# Shaping a minibinder for a bacterial DUF1285 protein

The surface that the binder covers on this bacterial DUF1285 domain-containing protein is a patch of nonpolar and aromatic side chains, drawn from several strands and a short helix and bordered by loops bearing charged residues. The binder is an 88-residue minibinder with three helices.

Target sequence: MKEIGSEIFINSQGEWLYEGNKIVHPEVLSLFKNSLTVDEKSGEFYIDYKGKRAPVKVAETPYFVRDAVAKKDPAGNLLEVILEIDDGSREILDPKSLTLDASGVLQVKVKSGKFAARCLAAAHFRIAELLDSDDEGGFFIVINQNRFNLKEKGED

Starting binder: SPEEEAATLRALLRLLRFLAFLLPPEEFEALRADALANPKRYVEAQLEYEARRRAFAKLSPEEQEEALRENAEREREEGTGAGGRRRR

In silico complex, binder last:
């Protein structure tokens, strides 16, 4: 089957647009967010729903983290951070994927590392509260007594 | 404005045409029927979005992050049908 030439765009604020107009219907948004796929060879994003495909362009990240919940033991040690993603799913933070983008906003990888997700304000601040700093002004997070340094996006 | 409303309705019809391609017929018809049962709701939602987007452009970076969090929270509540705003 052939793709229909259409422009689906995810802007830097997490809004989905069709031909420049915000998609506001909740069921359409849910369908699109849950159908997002990436071609591993080209890196291109598309919607794949029951064999039908349509390309998606992405300004910065295709997913967003709406909130984050810290899970701690009785002594207060951080065990894990649970991410609430804007497609309605939840995932455990991969601490190695935590980065700071050029605007000073935290980003993570989601969906088995396939997609970047920018943290919205609630998620950003709740994760930032979990960071510690070293004497050189670097930041890190300690999870299960393992230290993970915060990297700037594109540092590797 | 009547011009903005007409443009918004045309955009809805284009989205529905795309959805006719994407969805199985039964799913498409259900979505089309819901969308067209109250097209004024769609126009009002889009006009509110455009107004909010213009206001957002004037905000500081910190204020922009807060606005994005509030918008995401509203989308979750609209999905449940509860309606109402939560305090943090």
């Amino acid at each position: 089957m052939k793709e229909i030439g259409s422009e689906i765009f995810i802007n830097s604020q997490g809004e989905w647009l069709y031909e420049g107009n915000k998609i506001v219907h909740p069921e359409v948004l849910s369908l699109f967010k849950n159908s997002l796929t990436v071609d591993e060879k080209s890196g291109e994003f598309y919607i794949d729903y029951k064999g039908k495909r349509a390309p998606v362009k992405v300004a910065e990240t295709p997913y967003f983290v709406r909130d984050a919940v810290a899970k701690k033991d009785p002594a207060g040690n951080l065990l894990e951070v649970i991410l609430e993603i804007d497609d309605g799913s939840r995932e455990i933070l991969d601490p190695k994927s935590l980065t700071l983008d050029a605007s000073g906003v935290l980003q993570v990888k989601v969906k088995s590392g396939k997609f970047a997700a920018r943290c919205l304000a609630a998620a950003h601040f709740r994760i930032a509260e979990l960071l510690d700093s070293d004497d050189e002004g670097g930041f890190f997070i300690v999870i299960n007594q393992n230290r993970f340094n915060l990297k700037e996006k594109g540092e590797d | 404005s009547p011009e903005e409303e007409a443009a918004t309705l045309r955009a809805l019809l284009r989205l529905l045409r795309f959805l006719a391609f994407l969805l199985p017929p039964e799913e498409f018809e259900a979505l089309r029927a819901d969308a067209l049962a109250n097209p004024k709701r769609y126009v009002e939602a889009q006009l509110e979005y455009e107004a909010r987007r213009r206001a957002f452009a004037k905000l500081s970076p910190e204020e922009q992050e807060e606005a994005l969090r509030e918008n995401a929270e509203r989308e979750r509540e609209e999905g449940t049908g509860a309606g109402g705003r939560r305090r943090r």

Every structure and every change in binding here comes from computation, with nothing measured. Each step makes substitutions in the incumbent, the best design so far, and is judged against it.

## The flanks of the interface

Problem: Step 1 makes R14D in the binder's helix 1 and L68F in helix 3. What happens to binding?

Solution: The predicted effect is neutral, and the incumbent stays. Binder R14 forms a salt bridge with target E19, whereas the acidic D14 only grazes target Y18. The new F68 brushes target Q13, the binder shifts, and its L31 leaves target H25. The salt bridge seems dispensable, unless other changes offset its loss.

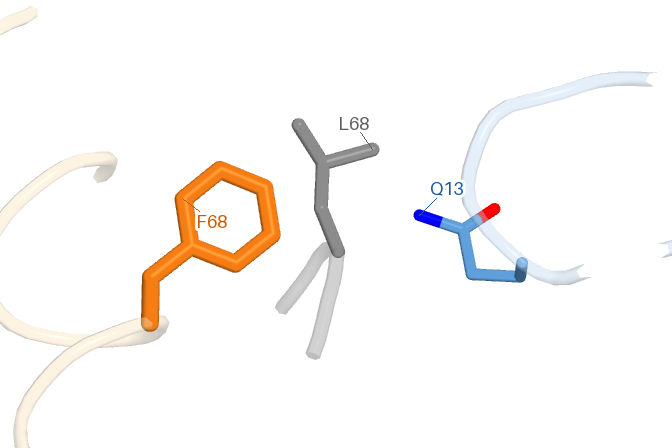
L68F near target Q13, with the old binder overlaid on the new pose, the old side chain gray, the new one orange and target residues blue. Only one of the repeated predictions is pictured each time, with dashes for its possible hydrogen bonds; the discussion ignores those that don't recur across predictions.

Problem: What if step 2 replaces two glutamates in helix 3, with E65V and E75A?

Solution: The predicted effect is negligible, so neither is kept. Neither position has a lasting contact with the target before or after, which probably explains why removing two charges matters so little.

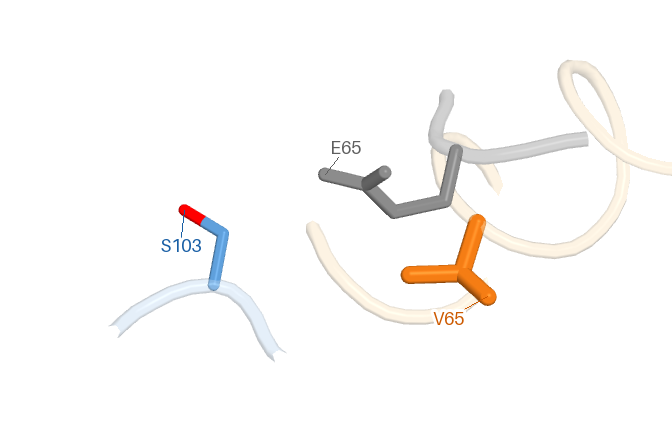
E65V near target S103, with the old binder overlaid on the new pose.

Problem: How does step 3 fare with D34R and P39H, both in helix 2?

Solution: The predicted effect is positive, and this becomes the incumbent. Binder D34 hydrogen-bonds to target H25; the longer, positive R34 instead forms a salt bridge with target E27. Position 39 has no persistent contact as either residue.

The binder also resettles. Its L12 gains target H25 and its L15 gains V28 and F32, while its L31, Y42 and Y49 lose target H25, V24 and E15, respectively. The charge pairing and the added packing by helix 1 may both help, but neither substitution can be credited alone.

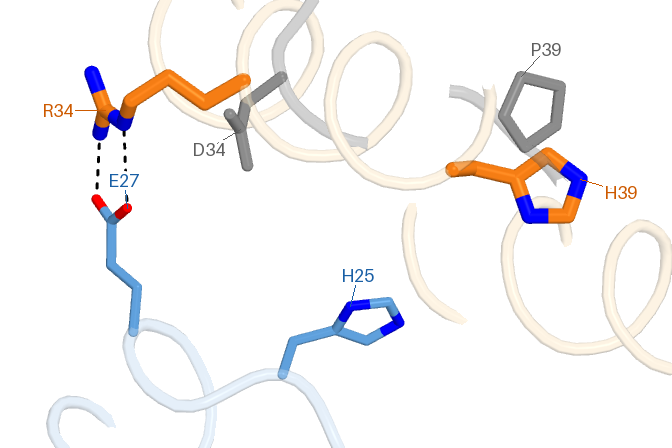
D34R and P39H with target H25 and E27.

## Helix 1 and the turn into helix 2

Problem: Step 4 pairs L22M, at the end of helix 1, with E27R, early in helix 2. Which way does binding move?

Solution: The predicted effect is negative, and the pair is dropped. Binder L22 lies against target I47, Y49 and K52; methionine loses Y49. Binder R27 retains the hydrogen bond to target Y49, but not the glutamate's packing against that ring or its salt bridge to target K50. Binder F18 gains target I47, apparently too little compensation. Facing a lysine, an acid probably suits better than a base.

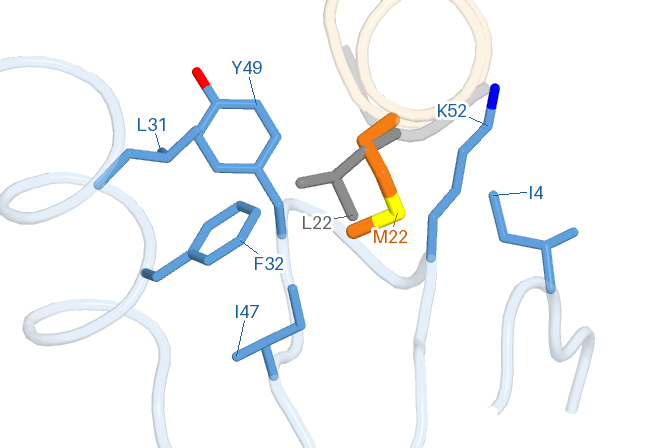
L22M with target I47, Y49, K52 and neighboring residues.

Problem: Does the binder benefit from L19I and E27M in step 5?

Solution: The predicted effect is strongly negative, with no reliable bound arrangement, and both are discarded. In the incumbent, binder L19 rests on target V28 and F32. Isoleucine branches closer to the backbone and may fit differently, while methionine at 27 cannot make a salt bridge to target K50. Either could be responsible.

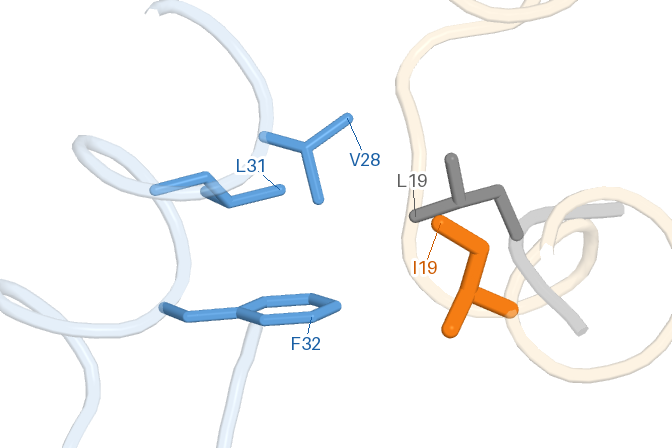
L19I with target V28, L31 and F32.

Problem: What comes of step 6, with F18L in helix 1 and P24V in the following loop?

Solution: The predicted effect is close to nil, leaving the incumbent in place. Binder F18 spans target I4, S6, I8, Y18, F32 and A54, and the smaller leucine keeps I8, Y18 and F32. Valine loses the light touch of P24 on target Y49 and K50, and binder L22 and L23 lose target Y49 and L31, respectively. The contacts alone do not explain this tolerance, though keeping a nonpolar group against F32 may be enough at 18.

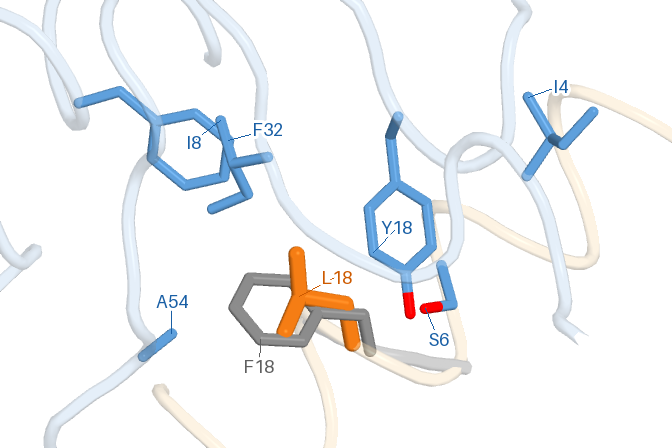
F18L with target I4, S6, I8, Y18, F32 and A54.

Problem: Step 7 introduces A11L and L22R, both in helix 1. What follows?

Solution: A large negative effect is predicted, and the variant, which has no dependable docking, is set aside. The incumbent's small A11 sits against target N21, where leucine may be too bulky. Arginine at 22 would bring a charge beside the nonpolar target I47 and the positive K52.

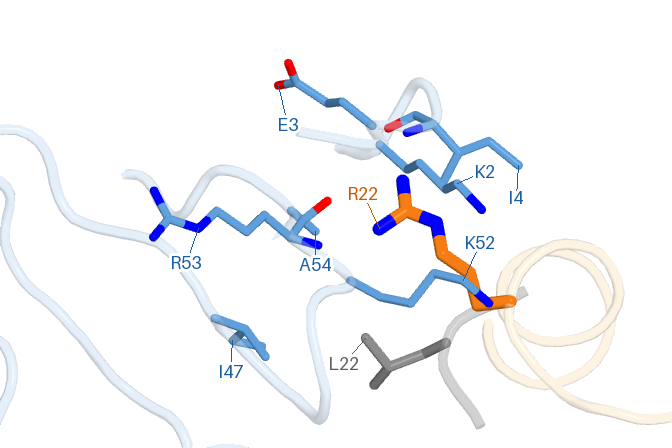
L22R with target I4, I47, K52 and neighbors, the variant overlaid on the earlier design's pose.

Problem: How does the same helix respond to A11T and L19Y in step 8?

Solution: The predicted effect is sharply negative. The complex becomes uncertain, and the incumbent stands. Threonine adds a branch where alanine meets target N21, and tyrosine puts a large, hydroxyl-bearing ring where leucine meets target V28 and F32. Both replacements tried for L19 are consistent with a shape-sensitive site, although neither is tested alone.

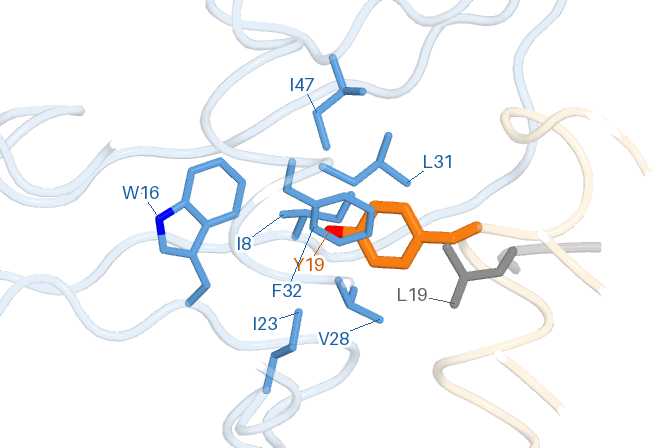
L19Y with target V28, L31, F32 and neighbors, the variant overlaid on the earlier design's pose.

Problem: What do two aromatic substitutions, L15F and E27W, do in step 9?

Solution: Their predicted effect is heavily negative, with no trustworthy placement of the binder, so neither carries forward. Binder L15 nestles among target Y18, I23, V28 and F32, where a rigid ring may not fit. Tryptophan at 27, like arginine and methionine, removes the acid that pairs with target K50.

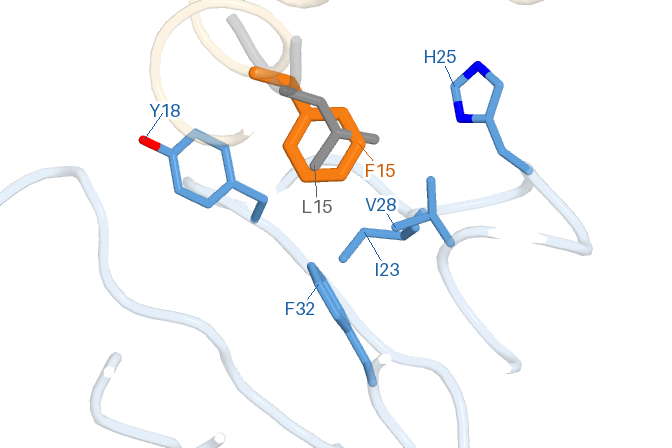
L15F with target Y18, I23, H25, V28 and F32.

## The side facing the target's strands

Problem: Step 10 combines F21K in helix 1 with Q46N in helix 2. What is the result?

Solution: Here the predicted effect is positive, and both enter the incumbent. Lysine keeps the phenylalanine's contact with target I4 and its backbone hydrogen bond to K52, giving up only the packing on K52. Binder L22 gains target I4, while position 46 has no stable contact before or after. The ring at 21 appears unnecessary, but the source of the gain is unclear.

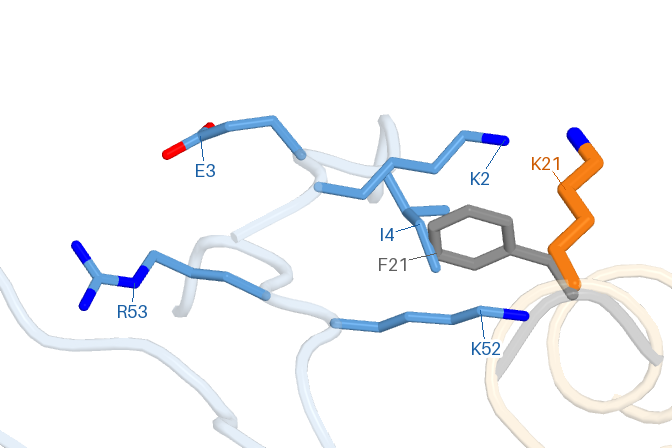
F21K with target I4, K52 and neighbors.

Problem: Where do L22E and E27R take the binder in step 11?

Solution: The predicted effect is very negative, no convincing complex emerges, and the pair is rejected. Binder L22 now lies on target I4, I47 and Y49, a costly place to bury a carboxylate. E27R again removes the acid facing target K50. It does less harm alongside L22M in step 4, hinting that charge at 22 adds to the damage, though the incumbents differ.

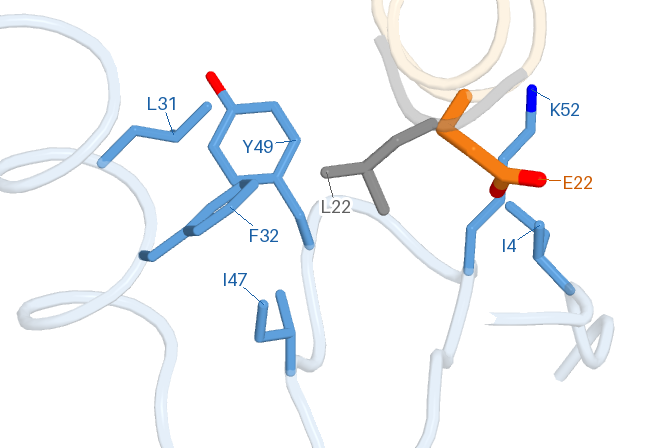
L22E with target I4, I47, Y49 and neighbors, the variant overlaid on the earlier design's pose.

Problem: What happens when step 12 makes T8A and reverses a charge with K21E?

Solution: The predicted effect is neutral, and the incumbent is retained. Position 8 has no regular partner on the target either way. Binder E21 preserves both the packing on target I4 and the hydrogen bond to K52, a backbone bond that needs no particular side-chain charge.

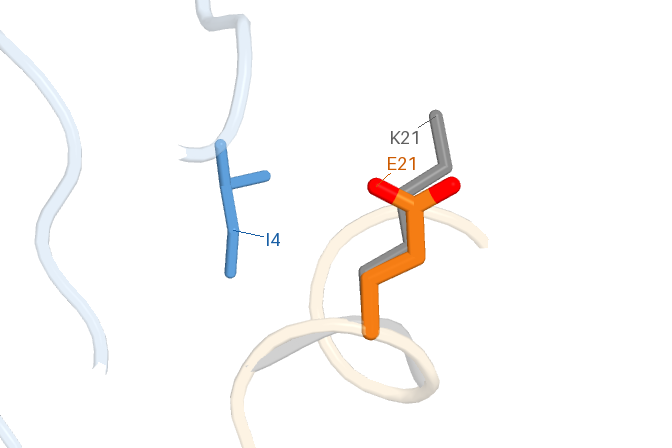
K21E beside target I4.

Problem: Step 13 tries A11M and L22P. How does binding change?

Solution: The predicted effect is severely negative, and with no credible bound pose the variant is dropped. Methionine again enlarges the residue facing target N21. Proline cannot donate a helical hydrogen bond, and it lacks leucine's reach toward target I4, I47 and Y49. The two possible causes cannot be separated.

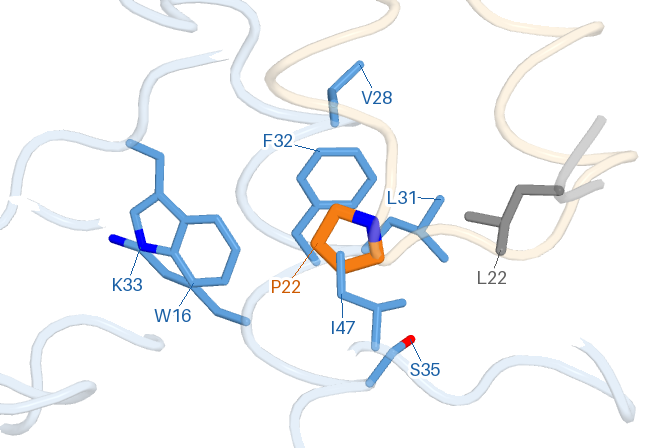
L22P with target L31, F32, I47 and neighbors, the variant overlaid on the earlier design's pose.

Problem: What does K21E do in step 14, joined by A82P in the binder's tail?

Solution: Essentially no effect is predicted, so the incumbent remains. Binder E21 again holds target I4 and K52 as lysine does, and neither alanine nor proline at 82 engages the target consistently.

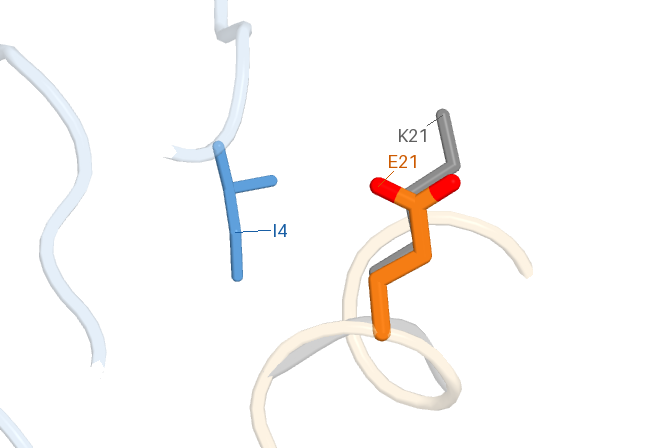
K21E with target I4.

Problem: And what of K21E together with L9R, early in helix 1, in step 15?

Solution: The predicted effect is positive, making this the incumbent. Binder E21 keeps the same contacts, and position 9 has no sustained ones as leucine or arginine. The binder shifts, however. Its R34 loses the salt bridge to target E27, its A35 gains a backbone hydrogen bond to that residue, its H39 hydrogen-bonds to target H25, and its Y42 regains target V24. Since K21E is neutral in two other pairings, L9R or the combination probably acts indirectly.

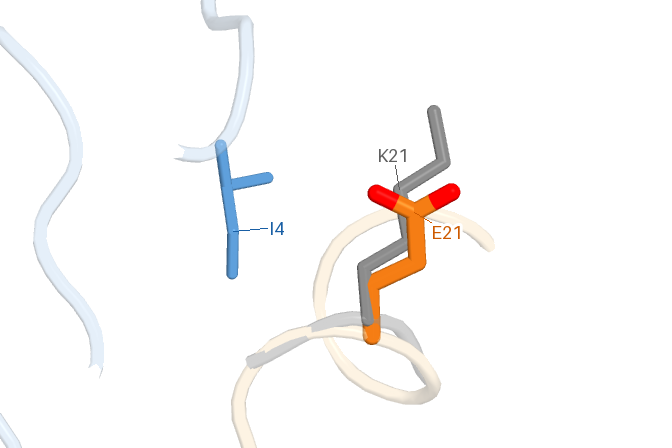
K21E next to target I4.

Problem: Step 16 makes F18Y in helix 1 and E75D in helix 3. What do these two conservative substitutions do?

Solution: The predicted effect is strongly negative, and neither is adopted. Binder Y18 keeps target I4, S6, I8 and Y18 but loses F32 and A54. Binder L22 loses target I47, and binder P24 trades target K50 for Y49. Given that leucine is tolerated at 18, the added hydroxyl may be the trouble in this nonpolar site. Binder E75 also matters potentially: by now it forms a salt bridge with target R126, near the like-charged D67, and the shorter aspartate reaches neither.

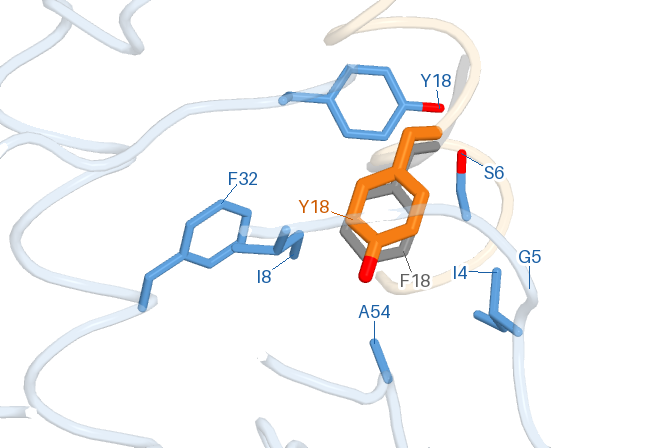
F18Y with target I4, I8, Y18, F32, A54 and neighbors.

## The whole interface

The best design comes from step 15 and is predicted to bind far better than the start, with a confidently modelled interface. It carries L9R, F21E (by way of lysine), D34R, P39H and Q46N.

Final binder: SPEEEAATRRALLRLLRFLAELLPPEEFEALRARALANHKRYVEANLEYEARRRAFAKLSPEEQEEALRENAEREREEGTGAGGRRRR

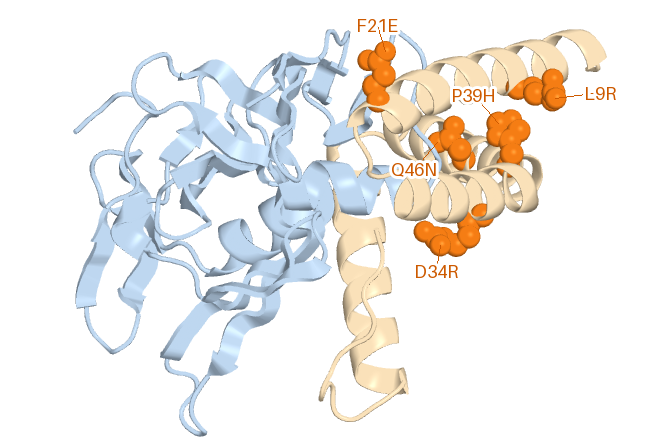
The final complex, with the target pale blue, the binder pale orange and the side chains that differ from the start as orange spheres.

Because substitutions come in pairs, preferences at single positions are inferences. The predictions favor a nonpolar face on helix 1: leucines at binder positions 15, 19 and 22 and phenylalanine at 18, with leucine tolerated there, covering target I4, I8, Y18, I23, V28, F32, I47 and Y49. They also favor a small alanine at 11 against target N21, and glutamate at 27 to engage target Y49 and K50. Position 21 accepts either charge while its backbone bonds to target K52.

Around this core, the best model has binder H39 bonding to target H25, Y42 covering target V24 through E27, and N46 bonding to target K22. In helix 3, binder E65 and L68 rest on target F125, and E75 pairs with R126.

The predictions argue against enlarging positions 11 or 15, reshaping 19, adding a hydroxyl at 18, placing charge or proline at 22, and removing the acid at 27.